# Swapping side chains in a minibinder for an Oxalobacteraceae hydrolase

The target is a hydrolase from Oxalobacteraceae, or possibly one domain of it.

Target sequence: MNNIQTADKVLYLDFDGVLHDDAVYWSPKRGIYIKTPGRTLFEWMPILDELLEPNADVKIILSTSWVRVKSFEFAKKHLSGTLQARVIGATYHRREMRGKGFELLPRGVQVWGDVVLRKPKSWFAIDNDDDAWTVWCRDKLVKTDDRFGLSDPAVQQAVRAMLEQL

Starting binder sequence: MSELEEKIISLLKEFNEKFQKYEKLLKNNSSDPEIEVIADRLADIFYELIDAVAELAEEDGFDASQVKEYIFVDADGNEYRFSLRRR

The two are predicted to dock like this:
Amino acid sequence: MNNIQTADKVLYLDFDGVLHDDAVYWSPKRGIYIKTPGRTLFEWMPILDELLEPNADVKIILSTSWVRVKSFEFAKKHLSGTLQARVIGATYHRREMRGKGFELLPRGVQVWGDVVLRKPKSWFAIDNDDDAWTVWCRDKLVKTDDRFGLSDPAVQQAVRAMLEQL
Amino acid sequence: MSELEEKIISLLKEFNEKFQKYEKLLKNNSSDPEIEVIADRLADIFYELIDAVAELAEEDGFDASQVKEYIFVDADGNEYRFSLRRR
């Protein structure tokens, strides 16, 4: 394994059910789209930009299936310029993990795997998928609702609280 | 339960136990040399899990709609739920 980039403060960031509605689909004709009427891809990203603005030292690890299904660069390029500047990697490492069972692992295990490899000093995750998050580590997860993600004021306040403790 | 499934459950149990210890040590004394020993073992378990789950998927023929759920309870009564499904 070559050089894994780390940072003191890391946010593990999911896309679907966080930055937009979880009803994300793909077809050859439409590409990636949201099935829910009135919803659009990344519509809640400005909320994340605002939450992170006072926290310049927080770096981002992409914890989204978009990295595996497409690529790291494909996933990253959909973020705002300020968010892209924070991204230092992803939980999925194509070189070491392609053709293996990474995508079948619970989301909590995918995140924890990166934590033990990258060894950030402090971290938390924003995700709608809480599979395998343990009771002792659940306080590191800001669990979102599939349909409302970051648009939920309670989620926004939980993110602020996590950033204050980070 | 197959031998491979038993291996996967055993690895997940060990990962969960050791990750708890890793996080406790970081919180209590981030300079403890045991932290690196545990982190090395956790990394080994993680890569063993990826390989074992890949093998299970090959044997069972996982498709996009399949979900396998597992629950185990530790000695303290904490319930841990895991699902194997495409993410």
């Amino acid at each position: 394994m070559n050089n894994i980039q780390t940072a003191d403060k890391v946010l593990y960031l999911d896309f679907d059910g966080v930055l937009h509605d979880d009803a994300v689909y793909w077809s050859p004709k439409r590409g990636i789209y949201i099935k829910t009427p009135g919803r659009t891809l990344f519509e809640w990203m400005p909320i994340l930009d605002e939450l992170l603005e006072p926290n310049a030292d927080v770096k981002i690890i992409l914890s989204t299936s978009w990295v595996r299904v497409k690529s790291f660069e494909f996933a990253k390029k959909h973020l705002s310029g300020t968010l892209q500047a924070r991204v230092i990697g992803a939980t999925y490492h194509r070189r070491e993990m392609r053709g293996k069972g990474f995508e079948l692992l619970p989301r909590g295990v995918q995140v924890w795997g990166d934590v033990v490899l990258r060894k950030p000093k402090s971290w938390f995750a924003i995700d709608n998928d809480d599979d395998a998050w343990t009771v002792w580590c659940r306080d590191k997860l800001v669990k979102t609702d599939d349909r409302f993600g970051l648009s939920d004021p309670a989620v926004q306040q939980a993110v602020r609280a996590m950033l204050e403790q980070l | 339960m197959s031998e491979l499934e038993e291996k996967i459950i055993s690895l997940l149990k060990e990962f969960n136990e050791k990750f708890q210890k890793y996080e406790k040590l970081l919180k209590n004394n981030s300079s403890d040399p045991e932290i690196e020993v545990i982190a090395d073992r956790l990394a080994d378990i993680f890569y063993e899990l990826i390989d074992a789950v890949a093998e299970l998927a090959e044997e069972d023929g996982f498709d996009a709609s399949q979900v396998k759920e597992y629950i185990f309870v530790d000695a303290d009564g904490n319930e841990y739920r895991f699902s194997l499904r495409r993410r």

Every structure and outcome here is computed, and none has been confirmed by experiment.

## The helices and their neighbours

Step 1. Assume we swap F to L at position 46 and D to Q at position 51, both in the binder's second helix. Is binding predicted to drop?

Result: Yes, sharply, and the starting design remains the parent. Originally, F46 rests against the target's M97, F102, V109, G113 and L117, while D51 forms a salt bridge with its K100. The variant cannot be placed reliably on the target. A smaller hydrophobic side chain, a lost charge or both could be responsible.

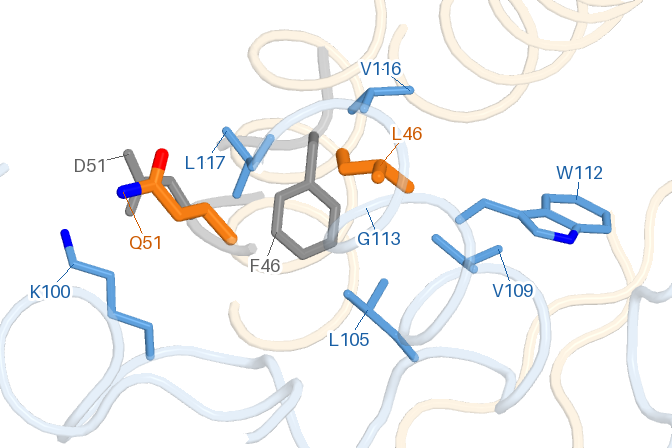
F to L at 46 and D to Q at 51, overlaid on the parent's pose, with old side chains gray, new ones orange and target residues, including K100, V109 and L117, blue. Only one of the repeated predictions is pictured each time, with dashes for its possible hydrogen bonds; the discussion ignores those that don't recur across predictions.

Step 2. After swapping Q to W at position 20, in the first helix, and R to K at position 87, the binder's tip, does predicted binding go down?

Result: Yes, it goes down, so neither swap is kept. W20 touches the target's W136, as Q20 did. R87 had salt bridges to the target's D129 and D131 and hydrogen bonds to its R68, E103 and L105, whereas K87 only grazes R68. That makes position 87 the likelier cause, though this pair cannot prove it.

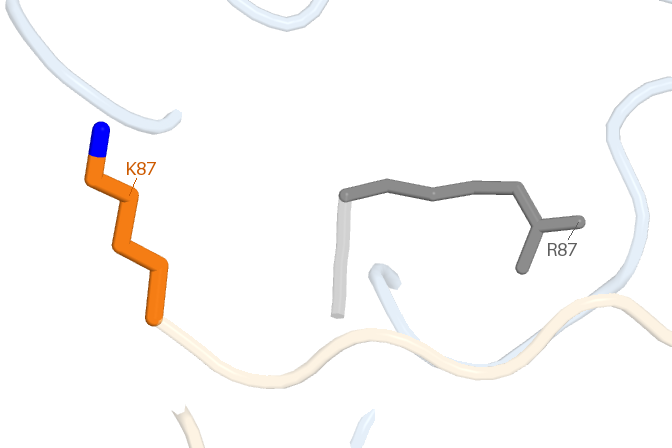
R to K at 87, with the old binder overlaid on the new pose and no target residue near enough to draw.

Step 3. Does Y to H at position 80, in the second strand, reduce the binder's predicted hold on the target?

Result: No, the modelled hold becomes firmer, and this variant becomes the parent. Y80 leaned on the target's T134, but H80 has no consistent partner here. Elsewhere, the second helix gains packing against the target's M97 and R98, while polar links to its W136, K140 and K119 disappear. The binder may be settling differently, since the local contacts don't explain the gain.

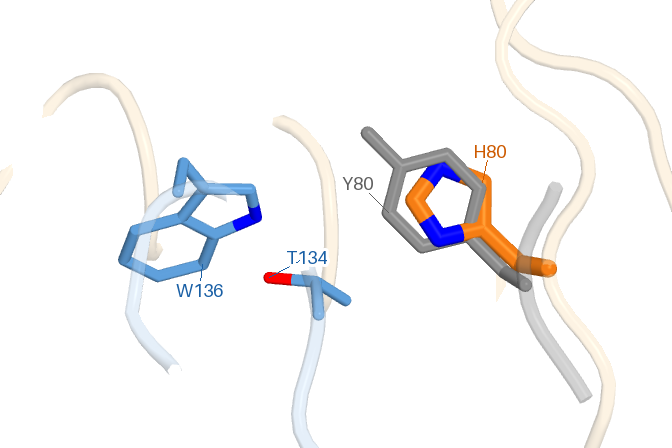
Y to H at 80, beside the target's T134 and W136.

Step 4. Is Q to M at position 20 worth pursuing for predicted binding?

Result: Not for binding, which is predicted to stay about the same, so Q20 stays. In this parent Q20 has no lasting target contact, while M20 lies against the target's W136. Methionine's flexible, nonpolar chain suits an aromatic surface, but the added contact seems to matter little.

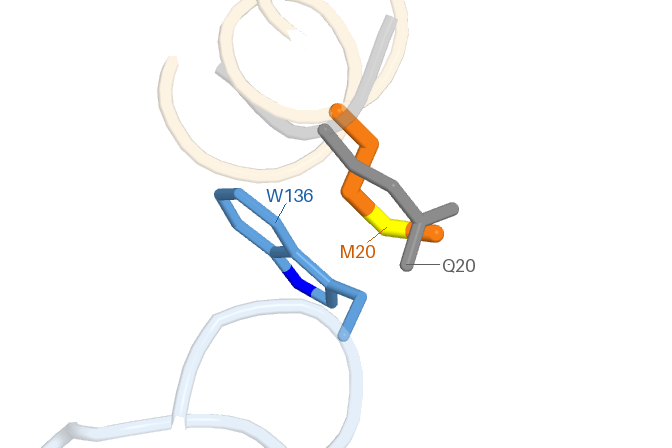
Q to M at 20, beside the target's W136.

Step 5. In the model, do F to I at position 15, in the first helix, and L to D at position 84, in the tail loop, tighten or loosen the complex?

Result: They loosen the modelled complex greatly and are dropped. I15 still meets the target's W112, but D84 loses leucine's contact with the target's L104. The binder shifts, and its R85 and R86 lose their links to the target's L104 and E103. A charge beside a hydrophobic surface could be costly, as could the missing ring at 15.

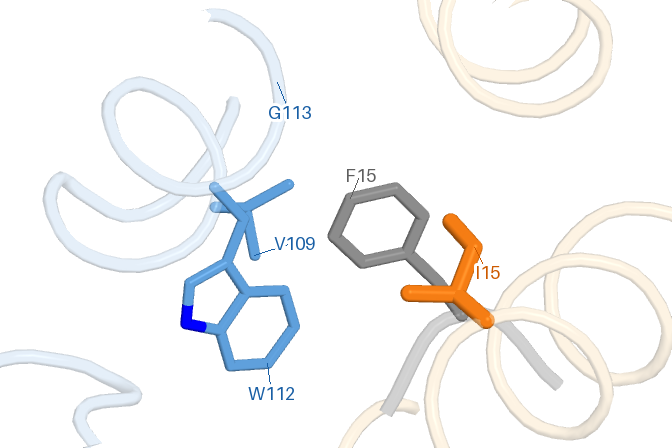
F to I at 15, near the target's V109, W112 and G113.

Step 6. What happens to predicted affinity with R to K at position 87 alone?

Result: Predicted affinity falls, and R87 stays. Of arginine's network, lysine keeps only a hydrogen bond to the backbone of the target's L105. The salt bridges to the target's D129 and D131 vanish even though the charge is preserved. Arginine's broad, flat guanidinium group can engage several partners at once, which probably explains the difference.

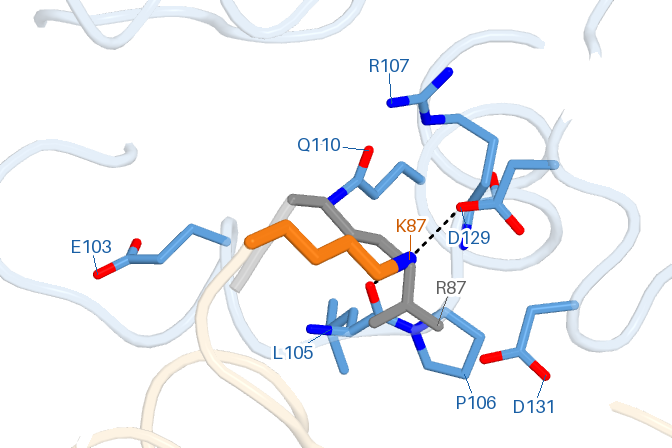
R to K at 87, among target residues including E103, L105, D129 and D131.

Step 7. Suppose we swap F to N at position 19, in the first helix. Is binding predicted to drop?

Result: No, it is predicted to stay roughly level, and the parent is unchanged. F19 touches the target's W112, V116 and W136, and N19 still reaches the tryptophans but not V116. Although the patch is hydrophobic, a small polar residue is tolerated, suggesting that this ring contributes less than its contacts imply.

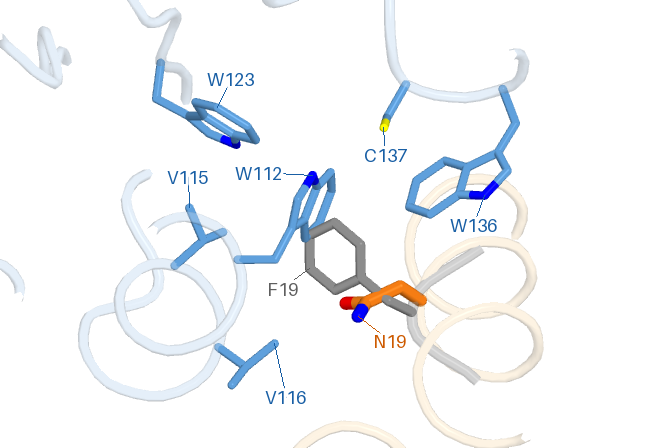
F to N at 19, near target residues including W112, V116 and W136.

Step 8. After F to L at position 15, is binding expected to go down?

Result: Yes, predicted binding declines, so F15 stays. Leucine still touches the target's W112, but the binder's Y47 and I50 lose the target's M97, and I50 moves from its R98 toward K100 and L105. The flat phenylalanine ring may seat the helices against the target better than a branched chain does.

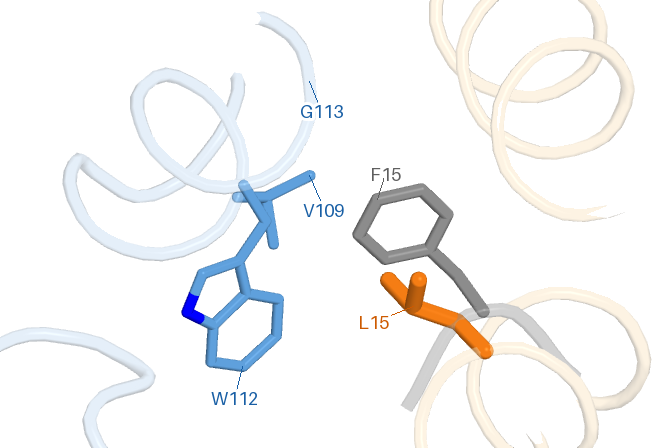
F to L at 15, near the target's V109, W112 and G113.

## Around the target's L104

Step 9. Does L to V at position 84 weaken the binder's modelled grip?

Result: Yes, the predicted grip weakens, and L84 stays. Both residues touch the target's L104, so that contact doesn't explain the loss. Farther away, the binder's I50, A54 and E58 all let go of the target's R98, while the first helix gains polar contacts. Valine branches close to the backbone and may reshape the tail.

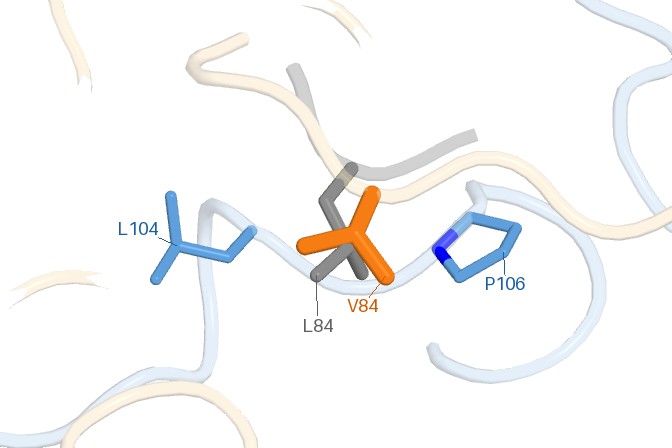
L to V at 84, beside the target's L104 and P106.

Step 10. Is a variant with V to G at position 53, in the second helix, and R to N at position 86, in the tail, worth pursuing?

Result: Not for binding, which is computed to be about the same, so the parent stands. V53 sat against the target's G101 and L104, which G53 merely brushes. N86 replaces a salt bridge to the target's E103 with a hydrogen bond. New packing by the binder's L12, L49 and A57 may make up for the losses.

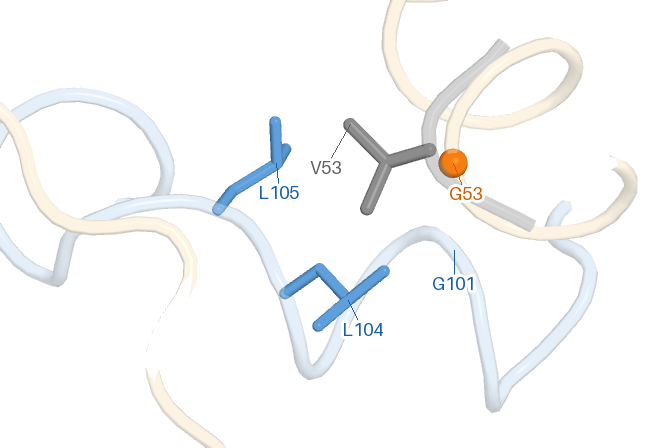
V to G at 53, facing the target's G101, L104 and L105.

Step 11. Do F to Y at position 46 and V to A at position 53 tighten or loosen the modelled complex?

Result: They tighten the predicted complex, and both go into the new parent. Y46 keeps the ring's contacts with the target's M97, V109, G113 and L117, though not F102. A53 still touches the target's G101 and L104. The binder's L12 and L49 now reach the target's V109 and L105, as they did with G53. A smaller residue at 53 may let the helices sit closer, but neither swap can be credited alone.

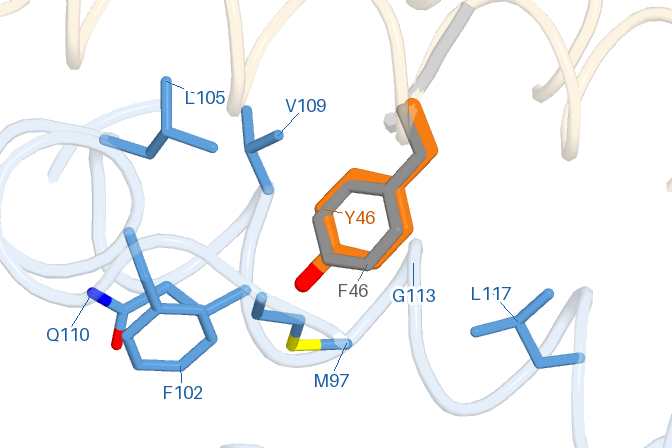
F to Y at 46, among target residues including M97, V109, G113 and L117.

## The strands, the tail and nearby helix positions

Step 12. What happens to predicted affinity with F to L at position 72, in the first strand?

Result: It falls in the model, so F72 stays. Neither residue contacts the target consistently, yet the binder's S83 loses its hydrogen bond to the target's D131, and R86 lets go of the target's E103. The effect looks indirect: the ring may support the fold that positions the tail.

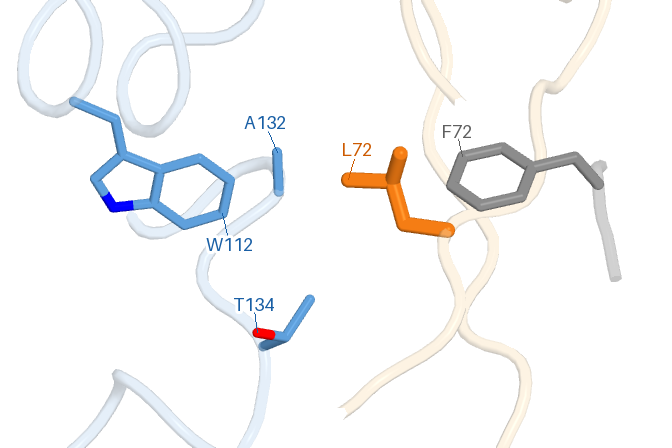
F to L at 72, with the old binder overlaid on the new pose, near the target's W112, A132 and T134.

Step 13. Assume R to I at position 87 is introduced. Is binding predicted to drop?

Result: Yes, it is predicted to drop, and the swap is discarded. Isoleucine finds no stable partner, and the binder's S83 also loses its bond to the target's D131. An uncharged hydrocarbon side chain cannot replace arginine's salt bridges to the target's D129 and D131.

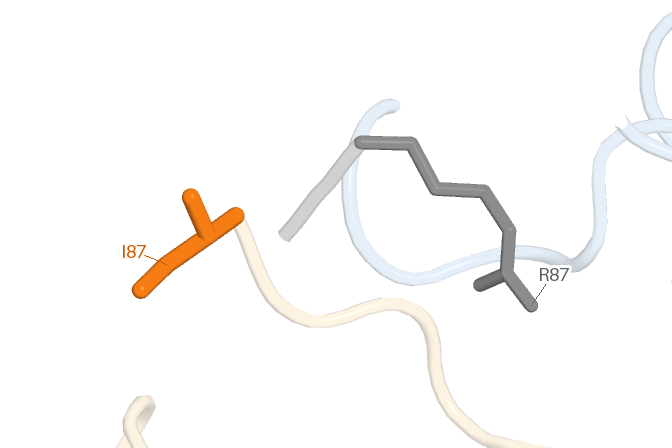
R to I at 87, with the old binder overlaid on the new pose and no target residue in drawing range.

Step 14. With L to V at position 26, in the first helix, and A to I at position 57, in the second, does predicted binding go down?

Result: No, it stays about level, and neither swap is carried forward. L26 had no regular contact, and V26 only skims the target's K121. I57 presses on the target's K100, which alanine hardly reached, but the binder's E58 loses its salt bridge to the target's R98. These changes may offset each other.

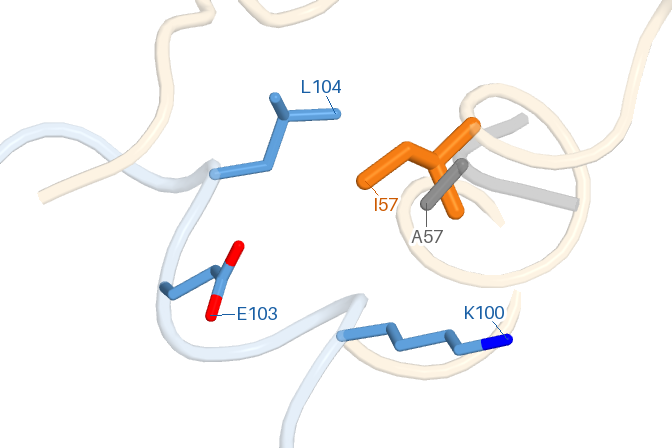
A to I at 57, near the target's K100, E103 and L104.

Step 15. Does R to L at position 81, in the second strand, reduce the predicted hold?

Result: Yes, the modelled hold is reduced, so R81 stays. Arginine only brushes the target's D131 and A132, and leucine only A132. However, the binder's S83, R85 and R87 each lose a polar link to the target. A positive charge near this acidic loop may help align the tail without forming a salt bridge itself.

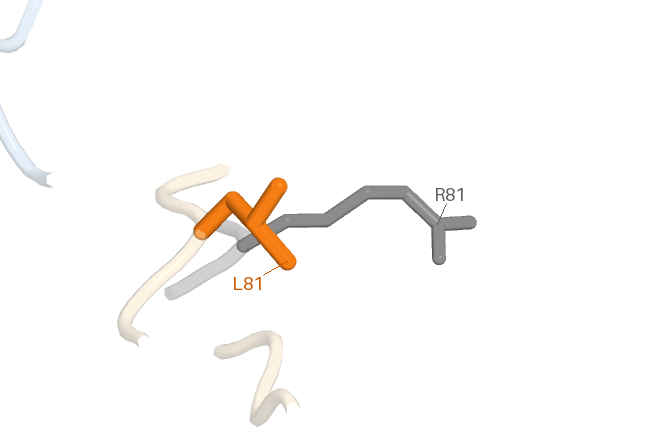
R to L at 81, with no target residue close enough to show.

Step 16. Is the pairing of L to I at position 84 and R to I at position 85 worth pursuing?

Result: No, it is predicted to bind worse and is left behind. Position 84 makes only glancing contact before and after. I85 touches the target's L104 but gives up R85's backbone hydrogen bond to it and the salt bridge to the target's D129. The binder's R86 switches from the target's E103 to D129, coming close to its like-charged R107, which suggests a rearranged tail.

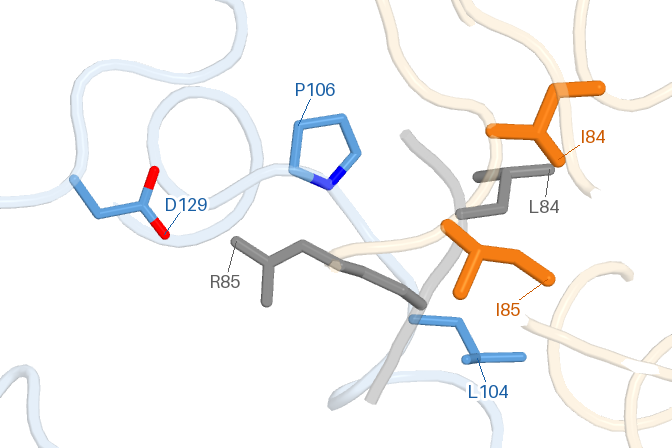
L to I at 84 and R to I at 85, near the target's L104, P106 and D129.

Step 17. Does L to I at position 84, by itself, tighten or loosen the modelled complex?

Result: It loosens the predicted complex, so L84 stays and the previous loss need not come from position 85. Leucine grazes the target's L104 and P106, isoleucine just L104. The binder's S83, R86 and R87 all lose polar contacts. Like valine, isoleucine branches near the backbone, which may disturb the tail's shape.

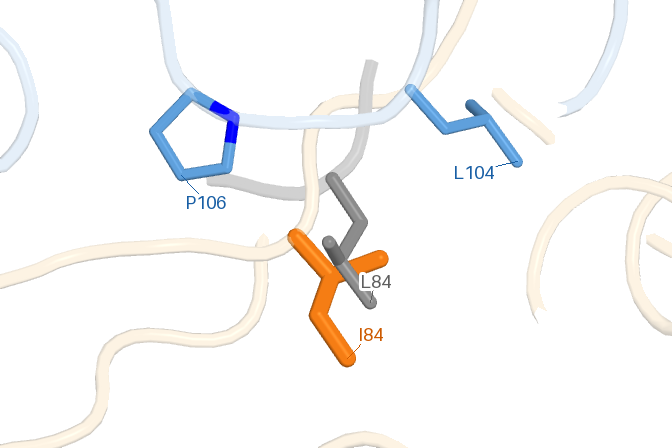
L to I at 84, beside the target's L104 and P106.

Step 18. What happens to predicted affinity with A to E at position 54, in the second helix, and R to Y at position 87?

Result: Predicted affinity falls, and the parent stands. E54 keeps alanine's contact with the target's R98 and adds hydrogen bonds to the backbone of its K100 and G101. Y87 has no lasting contact, and the binder's R86 loses the target's E103. Losing arginine's network probably outweighs anything E54 adds, though E54 is never tried alone.

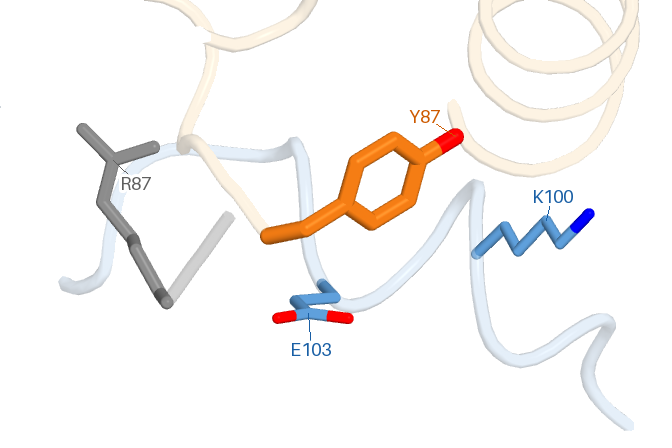
R to Y at 87, with the old binder overlaid on the new pose, near the target's K100 and E103.

## The whole interface

The best design comes from step 11 and carries F to Y at position 46, V to A at position 53 and Y to H at position 80. It is predicted to bind far better than the start, with a confidently modelled interface in which H80 does touch the target's T134.

Final binder sequence: MSELEEKIISLLKEFNEKFQKYEKLLKNNSSDPEIEVIADRLADIYYELIDAAAELAEEDGFDASQVKEYIFVDADGNEHRFSLRRR

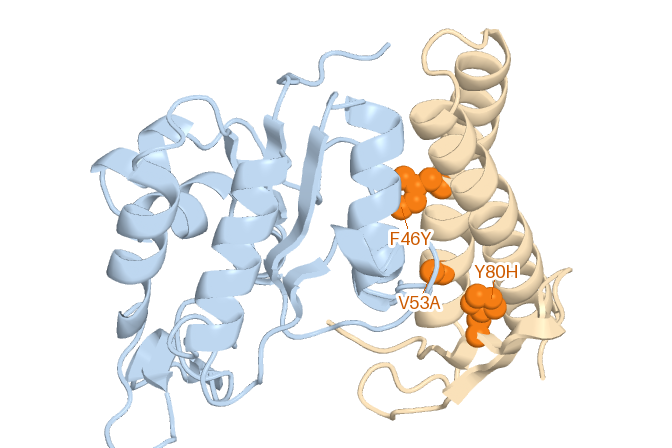
The final complex, with the target pale blue, the binder pale orange and side chains that differ from the start as orange spheres.

The predictions favor a hydrophobic helical face paired with a positively charged tail. On the helices, they favor an aromatic ring at binder position 46, against the target's M97, V109, G113 and L117, and phenylalanine at 15, against its W112. A small alanine at 53 works alongside Y46, and histidine beats tyrosine at 80. Binder positions 19 and 20 look more forgiving, and extra contact at 20 or 57 brings no clear predicted gain.

In the tail, the predictions favor arginine at 87, facing the target's D129 and D131: every variant with lysine, isoleucine or tyrosine there fares worse. They also favor keeping the binder's F72, R81 and L84, which hardly touch the target but may position the tail. Avoid valine or isoleucine at 84, and be wary of aspartate there.